Researcher: The target is an RNA polymerase sigma-70 region 2 domain-containing protein from Eubacteriales, possibly a single domain of it.

Target sequence: MLKEKVARAIRQLKKGKTEYFDEIYDLTRASVYYVIHGVLKDNYLVEDAMQETYVAFLNSIAKIDDEQNPLSYLLQIAKNKALDEARRMTRAAGANIDDVEIATSDVTVSDLPLLEHARQNLSDDEFRILELTTIYGYRRVEVAKMLGEPISTINWKYNKIIKKVKTFYGEVYNEK

Starting minibinder: MKEVVKELMEIFKKYGKDPDEALIKMQKAIDKHAKKSLTPDELGEAIVIAFLLYALALDEDFFKNQ

Here is the predicted structure of the unmutated complex.
């Protein structure tokens, strides 16, 4: 699991093996970008927020509990940096940007059939569960706690989502 | 964009039985294209596709039935 590889690399970095920062970066940059881009639509600001995220991560490395999902800690830093930048840019906006991960699921993707199928056939709730379990790397028990739902409900929903994604894959890549 | 998706599919088909290796390779493929040929929105879309494929690769039965 990506979460476990990140945790191992963080333990090495805590030991002073600074070469493991490159591994952490390589494992996490897509997730960090995704989280930040979901808050900041301005490409110029996304790259600044990414740099600030990794600087803050390194400055706090000793405090990171590598047994408690350190990927989620990194992504929380990323979300906070993106929110800080968004607040500077949109002081008059009344939008609640704490729910931004849901908003990023509305990307228009007409040229990308697999993603288009996912957007058209997964509810916002289903797409969020998929995001939390994949991009964010949460285990399903963690997702259940975050969403206030029983683990059995999350497991059932996850299995249903995966069946849908398998169907989308087959329709796109096994048909014209 | 079509080139990135084609490369992601090739990686998924070749390496998908080791989901974490497949994901790392897919992220590197996205990075290769990010500076040259992808807008920020396209980059985000490629990332979502990579994670959809990762979710399929994590499914125990997906490659047994393909």
């Amino acid at each position: 699991m990506l979460k476990e590889k990140v945790a191992r690399a963080i333990r090495q970095l805590k030991k002073g093996k600074t070469e493991y920062f490159d591994e952490i970066y390589d494992l996490t940059r897509a997730s960090v970008y995704y989280v930040i881009h979901g808050v900041l639509k301005d490409n110029y600001l996304v790259e600044d927020a990414m740099q600030e995220t990794y600087v803050a991560f390194l400055n706090s490395i000793a405090k990171i509990d590598d047994e408690q999902n350190p990927l989620s800690y990194l992504l929380q830093i990323a979300k906070n940096k993106a929110l800080d930048e968004a607040r500077r840019m949109t002081r008059a906006a009344g939008a609640n940007i704490d729910d931004v991960e849901i908003a990023t699921s509305d990307v228009t993707v007409s040229d990308l059939p697999l993603l288009e199928h996912a957007r058209q056939n997964l509810s916002d709730d289903e797409f969020r569960i998929l995001e939390l379990t994949t991009i964010y790397g949460y285990r399903r028990v963690e997702v259940a706690k975050m969403l206030g739902e029983p683990i059995s409900t999350i497991n059932w929903k996850y299995n249903k989502i995966i069946k849908k994604v398998k169907t989308f894959y087959g329709e796109v890549y096994n048909e014209k | 964009m079509k080139e990135v998706v084609k490369e992601l599919m090739e990686i998924f088909k070749k390496y998908g039985k080791d989901p974490d290796e497949a994901l790392i390779k897919m992220q590197k493929a996205i990075d290769k294209h990010a500076k040259k040929s992808l807008t920020p929105d396209e980059l985000g879309e490629a990332i979502v596709i990579a994670f959809l494929l990762y979710a399929l690769a994590l499914d125990e039965d997906f490659f047994k039935n393909q």

Modeller: All structures and binding effects here are predictions; none come from measurements.

Researcher: The first round makes the binder changes D20E, L52V and L56E. D20 touches the target's M1, L2 and K5, L52 its L114 and V165, and L56 its V165, K166 and Y169. Does the variant gain or lose affinity?

Modeller: It is predicted to lose affinity, so the starting design stays the parent. The binder sits differently: E20 has no lasting contact, V52 shifts to the target's V165, K166 and Y169, and E56 keeps only K166. Shrinking one leucine and charging another may weaken hydrophobic packing.

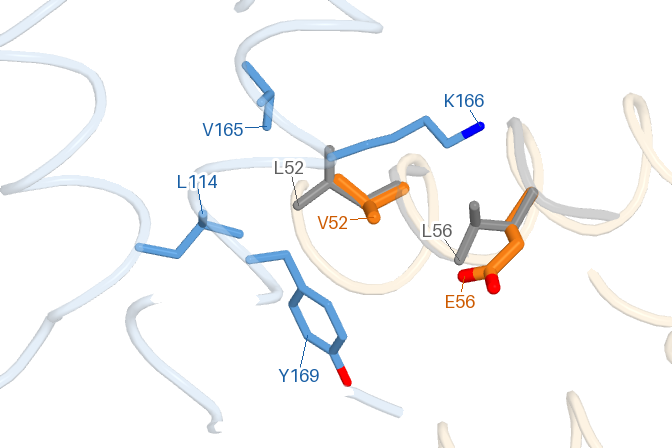
L52V and L56E near target L114, V165, K166 and Y169, with the old binder laid onto the new pose, old side chains gray, new ones orange and target residues blue. In every panel, a dashed line is a polar contact in that particular model; some don't hold up in repeat predictions, and the text doesn't count them.

Researcher: Rate D20S alone, which replaces the aspartate lying against target M1 and K5 and hydrogen-bonding to the L2 backbone.

Modeller: Neutral, most likely, and the parent stays. S20 touches only target M1, while binder Y54 picks up target T134. The aspartate's other contacts seem dispensable.

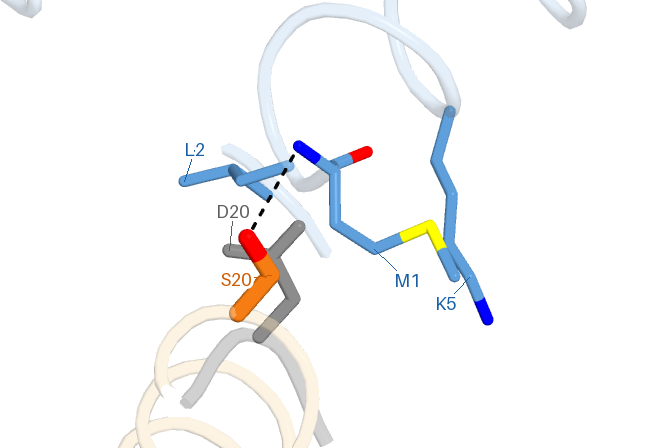
D20S beside target M1, L2 and K5.

Researcher: Might K13I, F51Y and L52G together bind more poorly? K13 grazes target Y169, while in the binder's third helix F51 rests on target T134 and I135, and L52 on L114 and V165.

Modeller: Yes, far poorer binding is expected, and the changes are dropped. No reliable bound arrangement emerges. Glycine removes a hydrophobic side chain and tends to destabilize helices, so it is a plausible culprit, though not an isolated one.

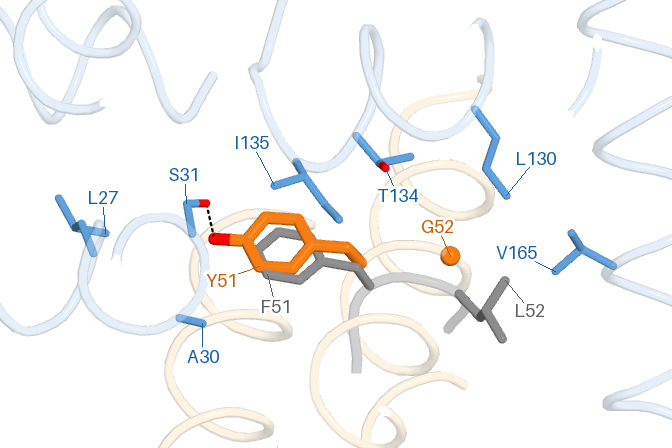
F51Y and L52G among target residues including L130, T134, I135 and V165.

Researcher: What does P40Q do to affinity? That proline starts the third helix, against target N43.

Modeller: It leaves predicted affinity about where it was, so P40 stays. Glutamine reaches target H37 and hydrogen-bonds to the backbone of K41 and N43, but these extra contacts bring no evident benefit.

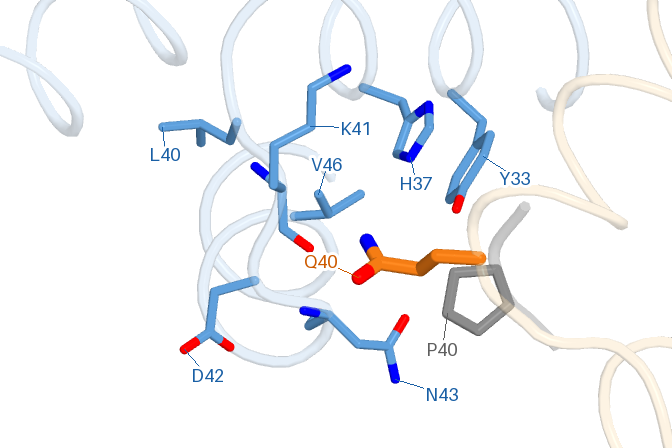
P40Q near target H37, K41 and N43.

Researcher: Tell me whether D59P gains or loses affinity. D59, in a binder loop, touches target I162 and forms a salt bridge with K166.

Modeller: It loses affinity in the prediction and is set aside. Proline makes no stable contact with the target. The missing charge pair probably matters, although proline could also distort the loop.

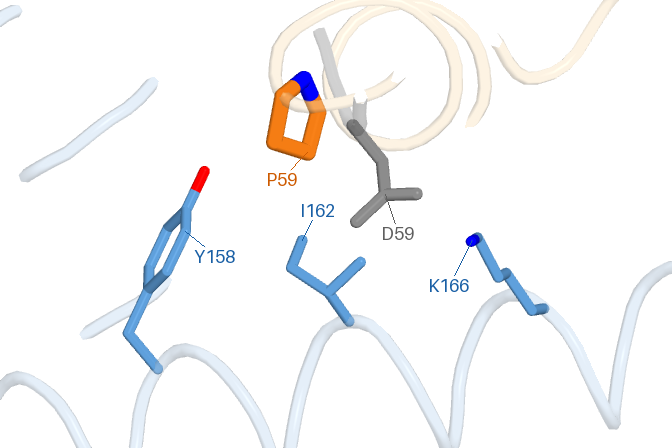
D59P near target Y158, I162 and K166.

Researcher: How would you rate I24V, D31E and L52V? I24 lies on target L27, D31 pairs with R29, and L52 meets L114 and V165.

Modeller: Very harmful, most likely, so the parent is unchanged. The complex is too uncertain to read contacts from. These substitutions look conservative, but valine is shorter and less comfortable in a helix than leucine. L52V is again suspect, without having been tried alone.

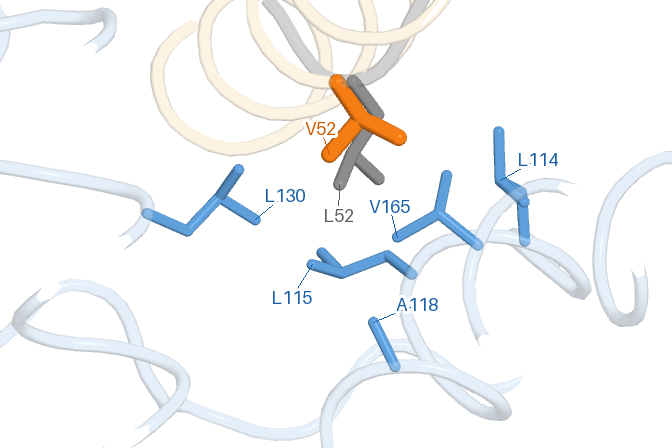
L52V amid target L114, L115, A118, L130 and V165.

Researcher: Should we expect poorer binding from F12L, D20S, E45L and F51Y? F12 touches target Y169, D20 the target's N-terminal end, E45 its V109, L112 and L115, and F51 its T134 and I135.

Modeller: Yes, much poorer predicted binding, with no dependable placement of the binder. None is kept. D20S is tolerated alone, which points toward the others. F51Y has now appeared in two such collapses, perhaps because its hydroxyl is awkward to bury.

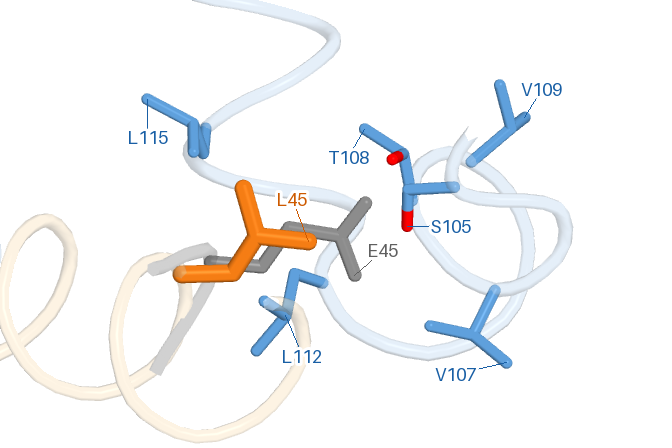
E45L near target V107, V109, L112 and L115.

Researcher: What does F51L by itself do, replacing the ring against target T134 and I135?

Modeller: It leaves modelled affinity about the same, and F51 is retained. Leucine contacts target L130, E131 and I135, while other contacts along the helix come and go. A nonpolar side chain appears sufficient here, even without a ring.

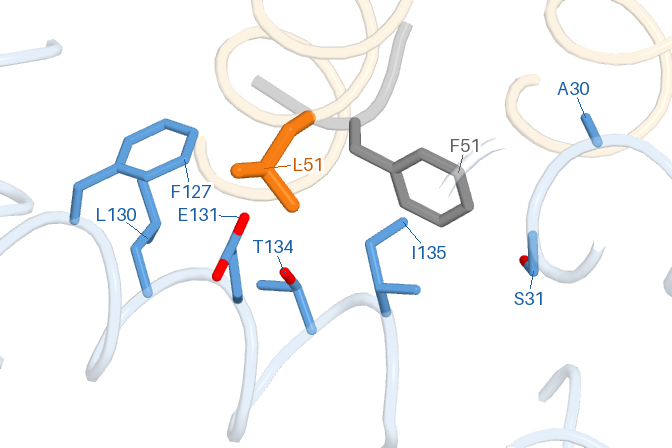
F51L near target L130, E131, T134 and I135.

Researcher: Is affinity gained or lost with G44R, E45D, I47A and L58K? G44 skims target Y34 and L58 skims M1. E45 lies on target V109, L112 and L115, and I47 on A30, Y33 and Y34.

Modeller: Neither; predicted affinity is essentially unchanged, as is the parent. D45 forms a salt bridge with target R119, but R44, lying on Y34 and H37, brings a positive charge near that same arginine. A47 keeps only faint contact, and K58 meets target M1. Gains and losses may cancel.

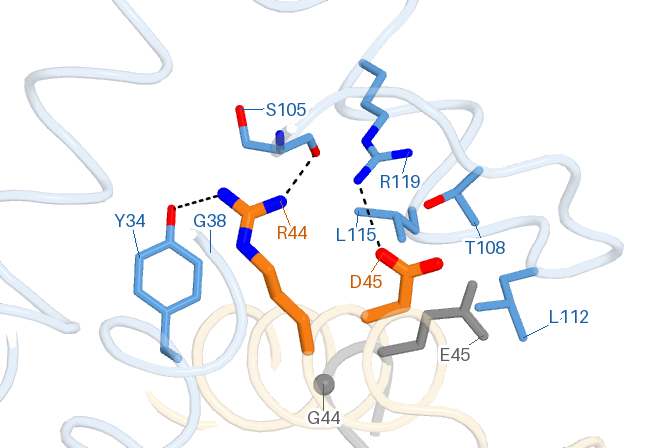
E45D and G44R near target Y34, L112, L115 and R119.

Researcher: Rate M9D. That methionine, in the binder's first helix, nestles against target Y169 and Y173.

Modeller: Beneficial, most likely, and this variant becomes the parent. Aspartate hydrogen-bonds to Y169 and still touches Y173. Tyrosine offers a hydroxyl as well as a ring, so a good hydrogen-bond acceptor may suit it better than a greasy neighbour.

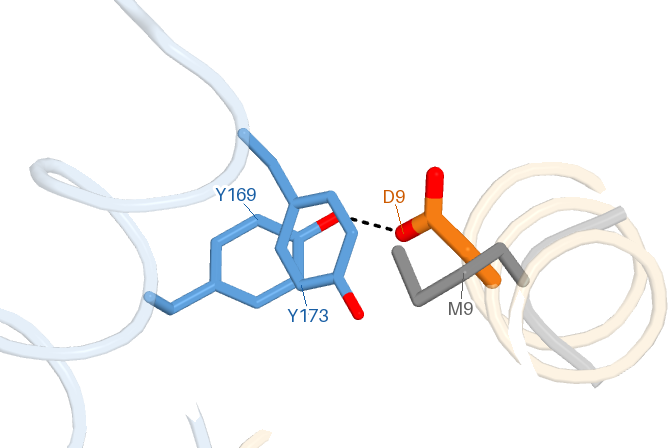
M9D beside target Y169 and Y173.

Researcher: Might D41N, L43M and Y54A weaken binding? D41 hydrogen-bonds to target H37, L43 rests on Y33, and Y54 only brushes L2 and T134.

Modeller: Yes, weaker binding is expected, so the M9D parent stands. N41 and M43 preserve their predecessors' contacts, and A54 loses only marginal ones. The contacts don't explain the decline.

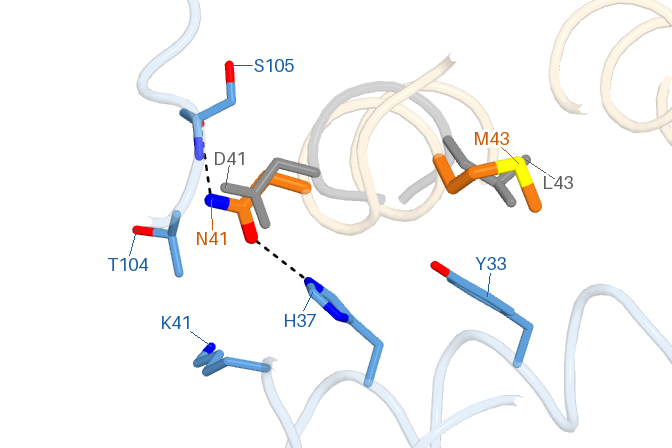
D41N and L43M near target Y33, H37 and K41.

Researcher: What do P40S, E45S and A46L do to affinity? In this parent, P40 touches target N43 and its backbone hydrogen-bonds to Y33. E45 lies on target L112 and L115, and A46 has no consistent partner.

Modeller: They raise predicted affinity, and all three enter the parent. S40 hydrogen-bonds to target H37 and the K41 backbone, though binder D41 loses its bond to H37. S45 only grazes the target, and L46 makes no regular contact. Serine may cap the helix well, or removing a charge beside leucines may help; the credit can't be divided.

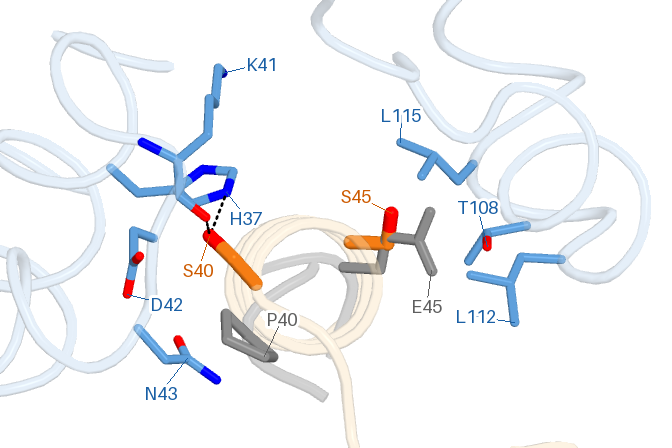
P40S and E45S near target H37, K41, L112 and L115.

Researcher: Does I47F gain or lose affinity? The isoleucine now sits against target Y33 and Y34.

Modeller: Neither, according to the prediction, so I47 stays. Phenylalanine contacts target A30 and Y33, and binder D41 recovers its bond to H37. The larger ring seems to trade one contact for another.

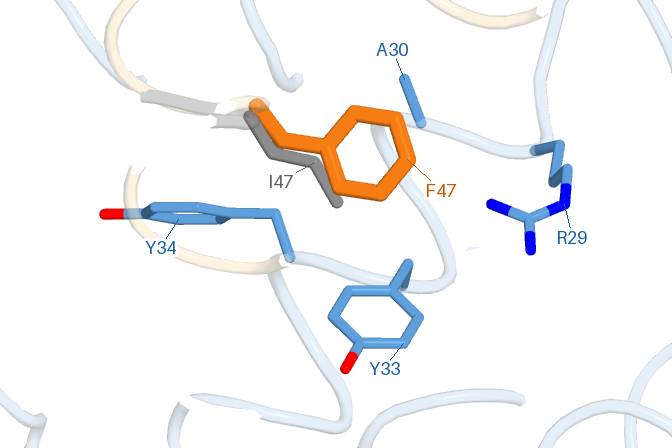
I47F near target A30, Y33 and Y34.

Researcher: Rate D31L, I47Y, L52M and Q66N. D31 has its salt bridge to target R29, I47 touches Y33 and Y34, L52 touches L114 and V165, and Q66 just reaches N174.

Modeller: Harmful, most likely, and none carries forward. L31 still touches target R29 but cannot pair with its charge. Y47 meets target A30 and Y33, M52 adds A118, and N66 drifts out of contact. The lost salt bridge is one possible cause, as is a poorer fit at 47 or 52.

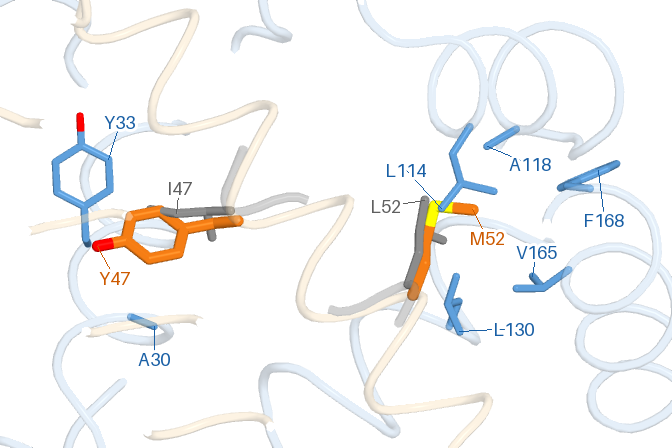
L52M and I47Y near target A30, Y33, L114, A118 and V165.

Researcher: Might L43K, G44N, S45A and L58E bind more poorly? L43 rests on target Y33. The others make glancing contacts: G44 with target Y33 and H37, S45 with V109, L112 and L115, and L58 with T134.

Modeller: No; the variant should bind better, and it becomes the parent. K43 stays on target Y33 and adds a salt bridge to target E47, plausibly because lysine combines a hydrocarbon stem with a charged tip. N44 settles against target H37, A45 meets V107, and E58 skims M1. Binder D41 also regains its bond to H37. Any of the four could contribute.

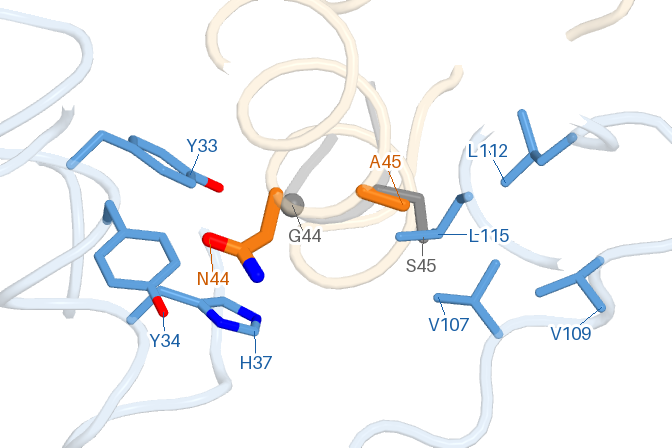
S45A and G44N near target Y33, H37, V107 and L112.

Researcher: Which design is best overall?

Modeller: That last parent, carrying M9D, P40S, L43K, G44N, E45A, A46L and L58E. It is predicted to bind far better than the start, with a confidently modelled interface.

Final sequence: MKEVVKELDEIFKKYGKDPDEALIKMQKAIDKHAKKSLTSDEKNALIVIAFLLYALAEDEDFFKNQ

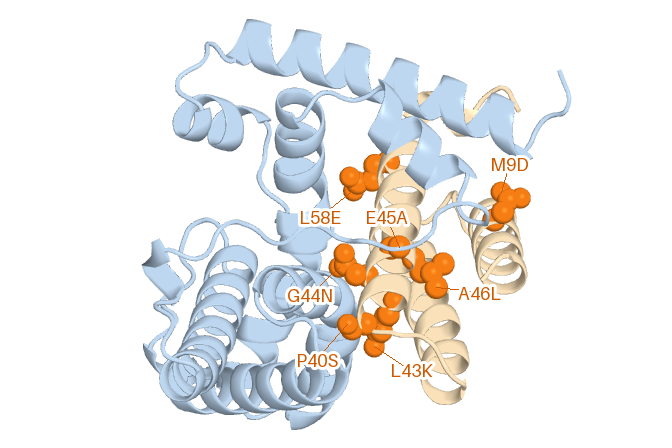
The whole final complex, with the target pale blue, the binder pale orange and side chains that differ from the start as orange spheres.

Researcher: What does this target want from a binder?

Modeller: The predictions favor a hydrophobic face on the binder's third helix. V48, I49, L52, L53 and L56 cover target L112, L114, L115, F127, V165 and Y169, with F51 against T134 and I135. Position 51 tolerates leucine, and 47 tolerates phenylalanine.

Around that core, they favor matched polar groups: aspartate at 9 for target Y169, at 59 for K166 and, less certainly, at 31 for R29. Serine at 40, lysine at 43, asparagine at 44 and a small uncharged residue at 45 belong to improved designs, though only in combination.

They argue against proline at 59. Replacing L52 or putting tyrosine at 51 always accompanies poorer predicted binding, though neither is tried alone. Extra contacts, as with P40Q, need not mean better predicted binding.